Client: The target is a DUF2591 domain-containing protein from Massilia, and the binder is a nanobody. What is the site like?

Target sequence: MSARVQVVDLTGADLDYWVARARGTPAEHLRIETVPRTDNRICVNASGPIPARFDPSTNWAIGGPIIERERIHVAPISRRESLGDLAGKWTACIHAAPVRPAVQFGESALAAAMRAYVASVYGATVGAAP

Starting nanobody: QVQLQESGGGLVQAGGSLRLSCAASGSDFRIVIVDWDRQAPGKQRELVATIAALGYIGYADSVKGRFTISRDNAKNTVYLQMNSLKPEDTAVYYCNARIVTPRRGFRDYWGQGTQVTVSS

Predicted starting complex, target first:
Amino acid sequence: MSARVQVVDLTGADLDYWVARARGTPAEHLRIETVPRTDNRICVNASGPIPARFDPSTNWAIGGPIIERERIHVAPISRRESLGDLAGKWTACIHAAPVRPAVQFGESALAAAMRAYVASVYGATVGAAP
Amino acid sequence: QVQLQESGGGLVQAGGSLRLSCAASGSDFRIVIVDWDRQAPGKQRELVATIAALGYIGYADSVKGRFTISRDNAKNTVYLQMNSLKPEDTAVYYCNARIVTPRRGFRDYWGQGTQVTVSS
């Protein structure tokens, strides 16, 4: 059985990869690359003539239009630290038919929103990113 | 519209147990987060326990190990099991819920409160 990853646990390039997949970008056009001389992994979309970094989970210029188009609800969790295991400070939800509402959480508005989007397409789990 | 109803409060001796219920009713909604707060006379409202979608649960330090929060999704009801009760637990307990609906997005609802009194 192949390993499954909880959408709520996706971060960084892995989350960005699945956002691209949810938008319909074929896997063969996506790469996870390590930035030279760092441990930073990035998602690169090579669908167009010039490969480009795709970072909707950390870049509002990329993620904001997705929130707007998909009408993602995003709200801060206003209660304090005694919430314990709520790692993120934000909740997000999308009511995309035909899937039941995809409620997600994240440490940022973008992370929560992008997780909600991925979950709205694939449910609570996905495969490992390459 | 969604309504919240708390129940299960009452008078109990120290060391005893009570189970509070918070039932949500209405149409076409999902529960995102339910918190139990409490407020004793002259004190600030205190978050006691929380349960959220995807299985997140949290407790205030003052109740860890004694209180257990749980949910029954079929009944849209969240429970707070309170064991080993102390006089310091005496308060009005409120449930509050963040709910999501297709038409209105996120909305917060508050229950009326239920009194818990723990005698020494």
């Amino acid at each position: 059985m192949s390993a499954r990853v909880q959408v709520v646990d996706l971060t960084g390039a892995d989350l960005d990869y699945w956002v691209a997949r949810a938008r319909g970008t074929p896997a063969e056009h996506l790469r996870i690359e390590t930035v030279p001389r760092t441990d930073n992994r990035i998602c690169v979309n090579a669908s167009g003539p010039i490969p480009a970094r795709f970072d909707p989970s950390t870049n509002w210029a990329i993620g904001g239009p997705i929130i707007e188009r998909e009408r993602i609800h995003v709200a801060p969790i206003s209660r304090r630290e005694s919430l314990g295991d709520l790692a993120g400070k934000w909740t997000a939800c999308i009511h995309a038919a035909p899937v039941r509402p995809a409620v997600q959480f994240g440490e940022s508005a973008l992370a929560a929103a992008m997780r909600a989007y991925v979950a709205s397409v694939y449910g609570a789990t996905v495969g490992a990113a390459p | 519209q969604v309504q919240l109803q708390e129940s299960g409060g009452g008078l109990v001796q120290a060391g005893g147990s009570l189970r509070l219920s918070c039932a949500a009713s209405g149409s076409d909604f999902r529960i995102v987060i339910v918190d139990w707060d409490r407020q004793a006379p002259g004190k600030q409202r205190e978050l006691v326990a929380t349960i959220a979608a995807l299985g997140y649960i949290g407790y205030a330090d003052s109740v860890k190990g004694r209180f257990t929060i749980s949910r029954d999704n079929a009944k849209n009801t969240v429970y707070l099991q309170m064991n080993s009760l102390k006089p310091e637990d005496t308060a009005v307990y409120y449930c509050n819920a963040r709910i999501v609906t297709p038409r209105r997005g996120f909305r917060d609802y508050w229950g009326q409160g239920t009194q818990v009194t723990v005698s020494s």

Consultant: The site is a set of strands bearing target His73, Ala75, Cys93, Val103 and Phe105, beside a loop running from Arg79 to Leu86. All three CDRs and some framework residues take part. Numbering is sequential along each chain and follows no antibody scheme. Every structure and binding change here is computed, not measured.

Client: What does R30V do in CDR1?

Consultant: Predicted affinity rises, and this variant becomes the working design. Binder Arg30 only grazes target Arg100 and Pro101, whereas valine settles against Pro101. A compact hydrophobic group probably suits the proline ring, and it also removes a positive charge near a target arginine.

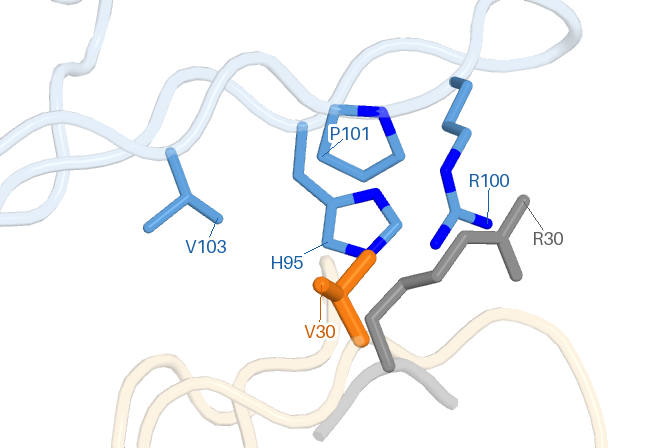
R30V near target His95, Arg100, Pro101 and Val103, with the old side chain gray, the new one orange and target residues blue. Each close-up shows one of several predicted models, with close polar atoms joined by dashes; the text follows the consensus of the predictions, so the two can differ.

Client: And V30D/A53I/T101S?

Consultant: That gives a large predicted loss, with no reliable binding geometry. Beforehand, binder Val30 meets target Pro101, Ala53 lies against Val103 and Phe105, and Thr101 skims His73 and His95. Charge at 30 or bulk at 53 could upset nonpolar contacts, but their effects cannot be separated.

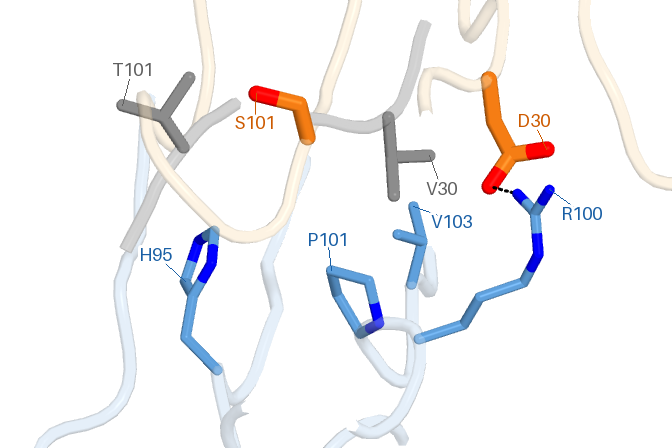
V30D and T101S, with target His95, Arg100, Pro101 and Val103.

Client: How does V32F/L54V/A97G fare?

Consultant: Predicted affinity falls sharply, and the nanobody cannot be placed with confidence. In the working design, Val32 contacts target Thr91, Val103 and Phe105, while Leu54 reaches Val8, Gln104 and Phe105. Phenylalanine might crowd the first patch and valine underfill the second. Binder Ala97 has no lasting target contact, though glycine could loosen the base of CDR3.

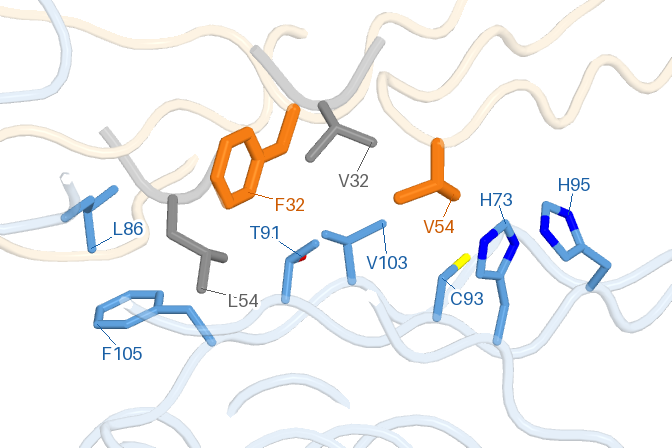
V32F and L54V among target His73, Leu86, Thr91, Cys93, His95, Val103 and Phe105.

Client: What about F106Y in CDR3?

Consultant: It is expected to reduce affinity greatly. Binder Phe106 covers target His73, Val74, Ala75, Thr91, Ala92 and Cys93. Tyrosine keeps only Ala75 and Thr91, and binder Leu47 loses target Arg80. The added hydroxyl probably lacks room or a polar partner, displacing the ring.

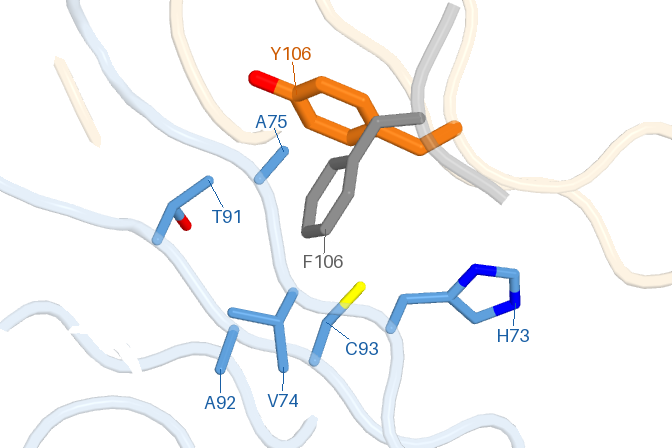
F106Y against target His73 to Ala75 and Thr91 to Cys93.

Client: What happens with V30F/P102R/D108H?

Consultant: Predicted affinity is about level, so the working design stays. Phe30 adds target Val103 to the Pro101 contact, and position 102 moves from target His95 to Pro98. His108 trades aspartate's salt bridge with target Arg79 for contact with Glu81. Binder Arg98 also pairs with Glu81, and Thr50 engages target Ser82 and the Leu83 backbone, but binder Asp37 loses its bridge to Arg80. Gains and losses may cancel.

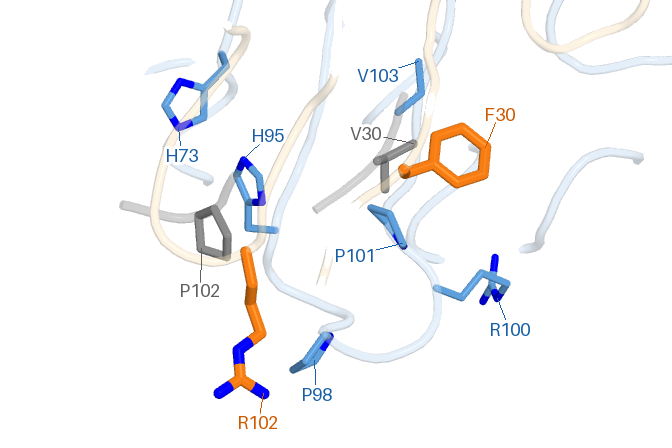
V30F and P102R, with target His73, His95, Pro98, Arg100, Pro101 and Val103.

Client: And L54T/V100L/P102L?

Consultant: This variant is predicted to destabilize the complex severely. The new CDR3 leucines keep the same target partners: His73, Cys93 and His95 for position 100, and His95 for 102. In CDR2, Thr54 no longer reaches target Val8. Binder Ala53 and Tyr56 leave target Phe105, although Ala52 gains it and Tyr56 hydrogen bonds to the Leu83 backbone. Disturbed packing there is plausible, but no substitution is isolated.

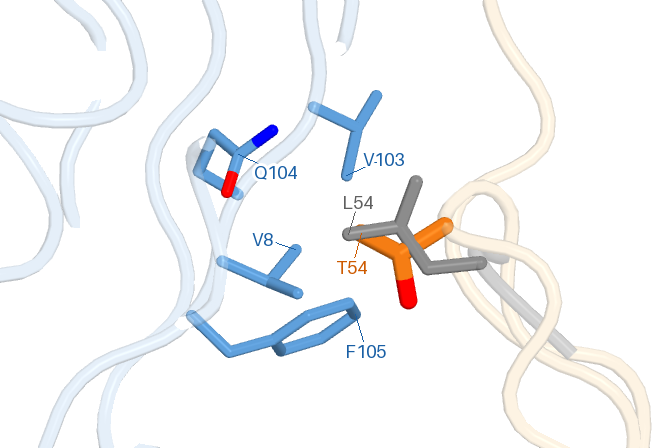
L54T beside target Val8, Val103, Gln104 and Phe105.

Client: What comes of L54F/R98L/P102E?

Consultant: A large predicted loss. Phe54 gives up target Val8 and Phe105 for Val103 and Ala124. Leu98 touches target Arg79 but lacks arginine's hydrogen bond to the Pro76 backbone, while Glu102 stays on His95. Binder Leu47, Tyr56 and Phe106 also lose contacts, so the cost could have several sources.

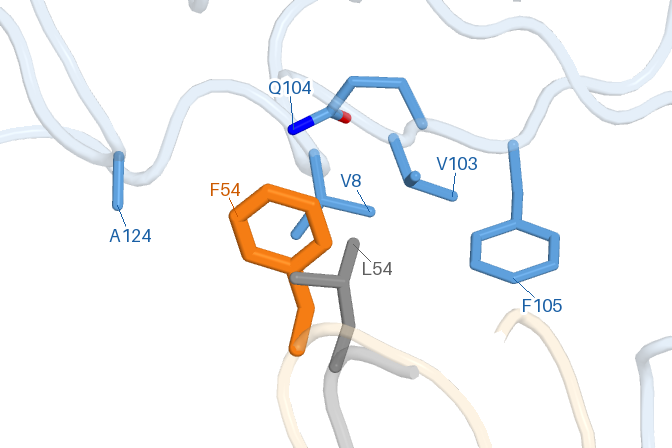
L54F with target Val8, Val103, Gln104, Phe105 and Ala124.

Client: And P102E alone?

Consultant: Predicted affinity falls steeply, so this substitution could account for the previous result. Glutamate meets target His95 as proline does, and only the contact between binder Leu47 and target Arg80 disappears. That hardly explains the size of the effect. Proline's rigid ring may hold CDR3 in shape.

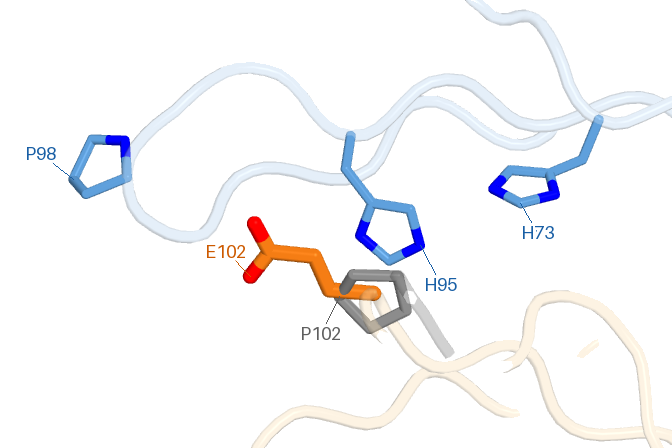
P102E near target His73, His95 and Pro98.

Client: What does the neighboring T101N do?

Consultant: Expected affinity is essentially unchanged, and the substitution is not kept. Threonine brushes target His73 and His95, asparagine only His73, so this position seems peripheral. The salt bridge from binder Asp37 to target Arg80 also goes, without evident cost.

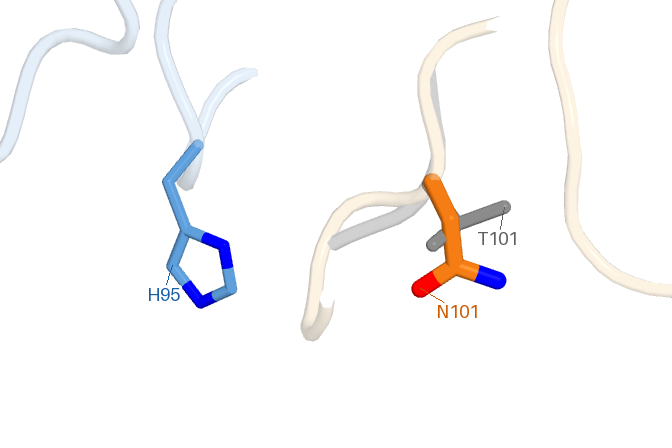
T101N beside target His95.

Client: How about A52F in CDR2?

Consultant: It is expected to reduce affinity. Alanine scarcely reaches target Leu86 and Phe105, while phenylalanine presses on both and on Ile77. However, binder Ile33 loses Ile77, Ala53 loses Phe105, and Arg98 ends up near the like-charged target Arg80. The ring seems to win its contacts by displacing its neighbors.

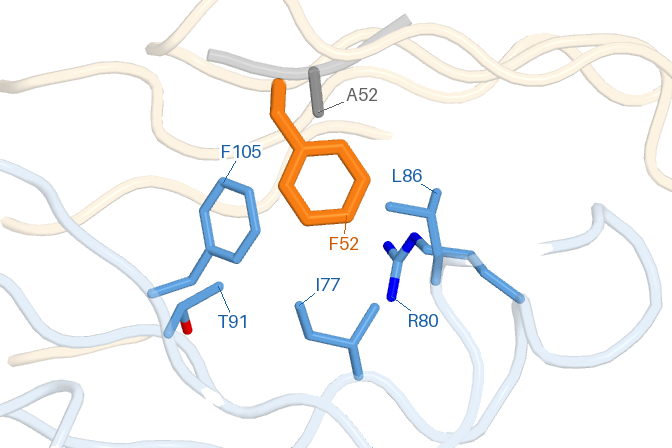
A52F among target Ile77, Arg80, Leu86, Thr91 and Phe105.

Client: What about P102R by itself?

Consultant: Predicted affinity falls, though less than with glutamate. Arginine retains target His95, but binder Asp37 and Leu47 both lose target Arg80. Since either charge is unfavorable alone, proline's shape is probably what matters. In the earlier level variant, the accompanying substitutions may have compensated.

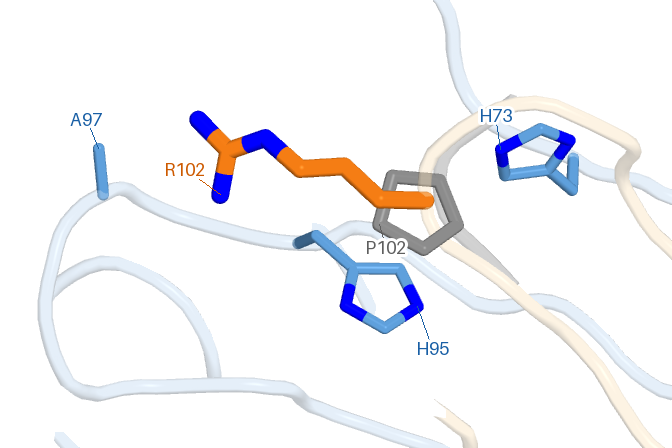
P102R with target His73, His95 and Ala97.

Client: And A53E/R98P/P102K?

Consultant: The predicted loss is large, and no dependable complex emerges. The substitutions put a charge where Ala53 meets target Val103 and Phe105, remove the side chain that bonds to target Pro76, and replace the proline on target His95. Any could contribute, and proline at 98 might also distort the binder's backbone.

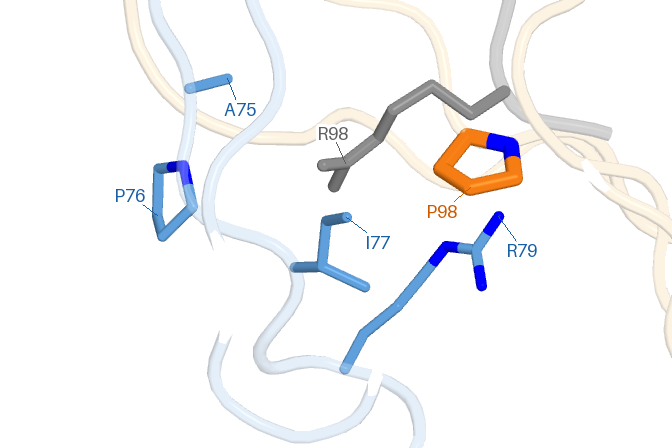
R98P laid onto the working design's pose, with target Ala75, Pro76, Ile77 and Arg79.

Client: What does G58I do?

Consultant: It is predicted to destabilize the complex greatly. This CDR2 glycine lies just within reach of target Leu83 and Gly84. Isoleucine contacts both and Ser82, but the nanobody shifts, separating its Ile33 from target Ile77 and its Thr50 from Leu83. The target loop apparently needs the space glycine leaves.

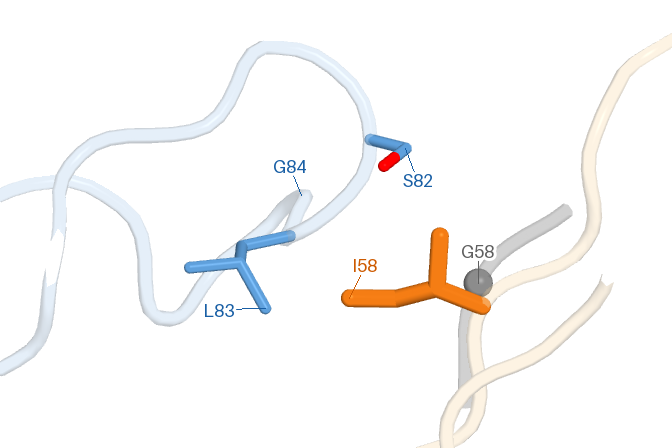
G58I against target Ser82, Leu83 and Gly84.

Client: How does R98F fare?

Consultant: Predicted affinity falls heavily, leaving no trustworthy pose to inspect. Binder Arg98 sits near the like-charged target Arg79, yet donates a hydrogen bond to the Pro76 backbone. Phenylalanine cannot make that bond, and its rigid ring may not fit.

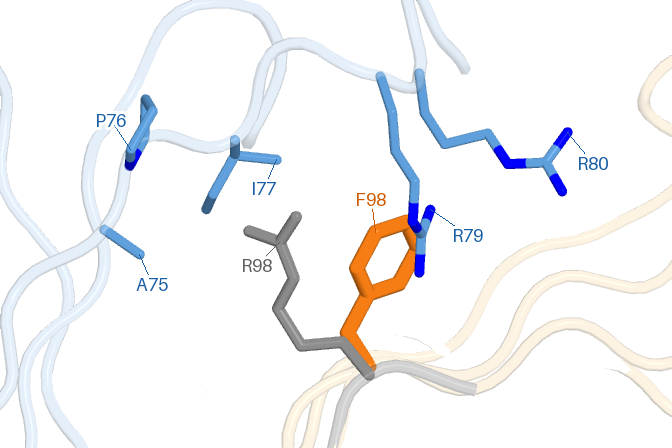
R98F laid onto the working design's pose, with target Ala75, Pro76, Ile77, Arg79 and Arg80.

Client: And D35K/R98L/D108H?

Consultant: This is a predicted gain, and it becomes the working design. Previously, binder Asp35 forms salt bridges with target Arg79 and Arg80, and Asp108 with Arg79. Now Lys35 hydrogen bonds to the Arg80 backbone and lies against Glu81, while His108 hydrogen bonds to Glu81. Leu98 gives up the Pro76 bond and only grazes target Glu81 and Thr91, but removes the like-charge pairing with Arg79.

Binder Thr50 gains target Ser82 and a bond to the Leu83 backbone, whereas Asp37 and Leu47 lose Arg80, and Phe106 loses Cys93. The new grip around Glu81 appears to outweigh the lost salt bridges.

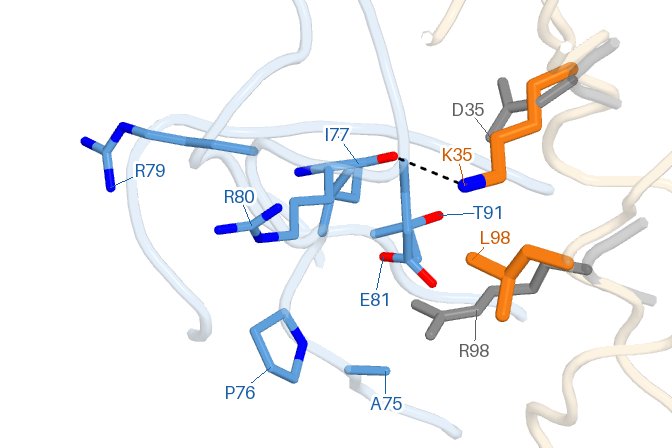
D35K and R98L, with target Ala75 to Ile77, Arg79 to Glu81, and Thr91.

Client: What if K35D restores the aspartate?

Consultant: That is expected to reduce affinity sharply. Aspartate makes only glancing contact with target Arg80, losing lysine's backbone bond and its contact with Glu81. Binder Thr50 also loses its bond to target Leu83. This isolates Lys35 as important in the new background, probably because a long, positive side chain can reach the backbone and suits nearby Glu81.

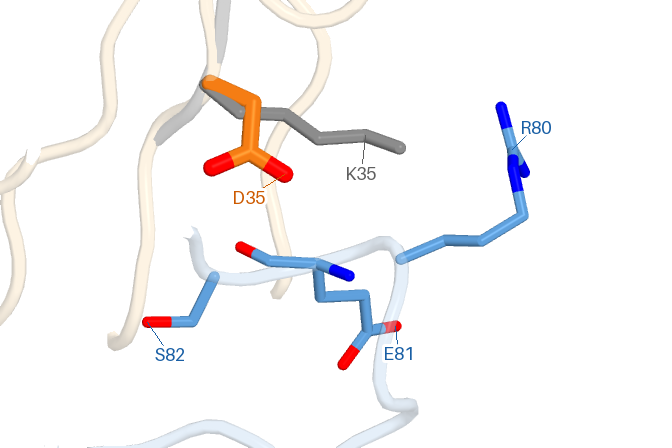
K35D beside target Arg80, Glu81 and Ser82.

Client: What about F106L?

Consultant: Predicted affinity holds roughly steady, and Phe106 stays. Leucine keeps only target His73 from the ring's broad patch, and binder Val100 loses that histidine. Meanwhile binder Asp28 hydrogen bonds to target His95 and Leu47 regains Arg80, perhaps compensating. Given the tyrosine result, a wholly nonpolar side chain may matter more here than an aromatic one.

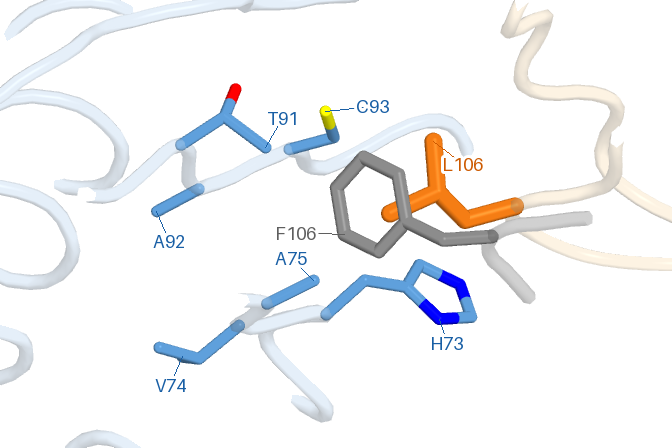
F106L against target His73 to Ala75 and Thr91 to Cys93.

Client: And G105L?

Consultant: It brings a predicted loss. Both glycine and leucine merely skim target His73, so the contacts offer no explanation. Glycine may permit a CDR3 turn that leucine strains.

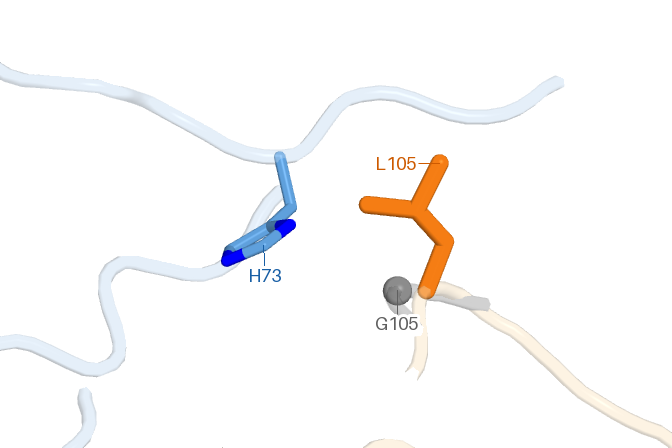
G105L near target His73.

Client: Which design comes out best overall?

Consultant: The one carrying R30V/D35K/R98L/D108H. Its predicted affinity is far above that of the starting nanobody, and its interface is modelled with confidence.

Final nanobody: QVQLQESGGGLVQAGGSLRLSCAASGSDFVIVIVKWDRQAPGKQRELVATIAALGYIGYADSVKGRFTISRDNAKNTVYLQMNSLKPEDTAVYYCNALIVTPRRGFRHYWGQGTQVTVSS

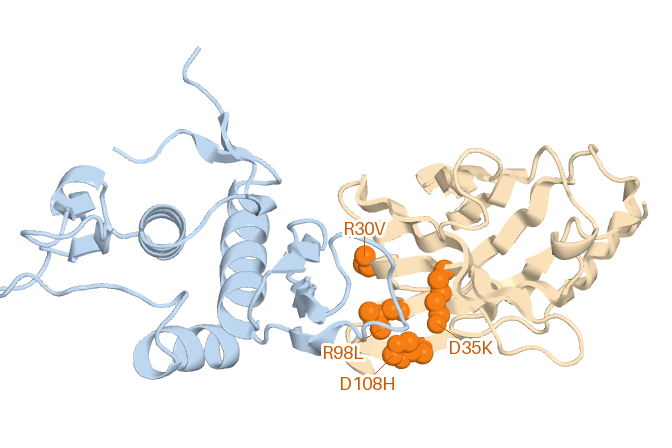
The whole final complex, with the target pale blue, the binder pale orange and side chains that differ from the start as orange spheres.

Client: So what does this target want from a binder?

Consultant: The predictions favor closely fitted, mostly nonpolar side chains over the strands and their edges. Binder Val30, Val32, Ala53, Leu54 and Tyr56 cover the patch formed by target Pro101, Val103 and Phe105, while Ile33 meets Ile77. In CDR3, Val100 and Pro102 rest against target His95, and position 106, beside target His73, takes phenylalanine or leucine.

Along the target loop, they favor hydrogen bonds: binder Lys35 to the Arg80 backbone, His108 to Glu81, and Thr50 to the Leu83 backbone, with binder Leu47 alongside. Leu98 and His108 are supported as part of a set with Lys35, not individually.

They disfavor bulk at binder positions 52, 58 and 105, tyrosine at 106, phenylalanine at 98, a charged replacement for Pro102, and aspartate at 35 once Leu98 and His108 are present. A larger side chain can add contacts and still lower predicted affinity, so check what its neighbors lose.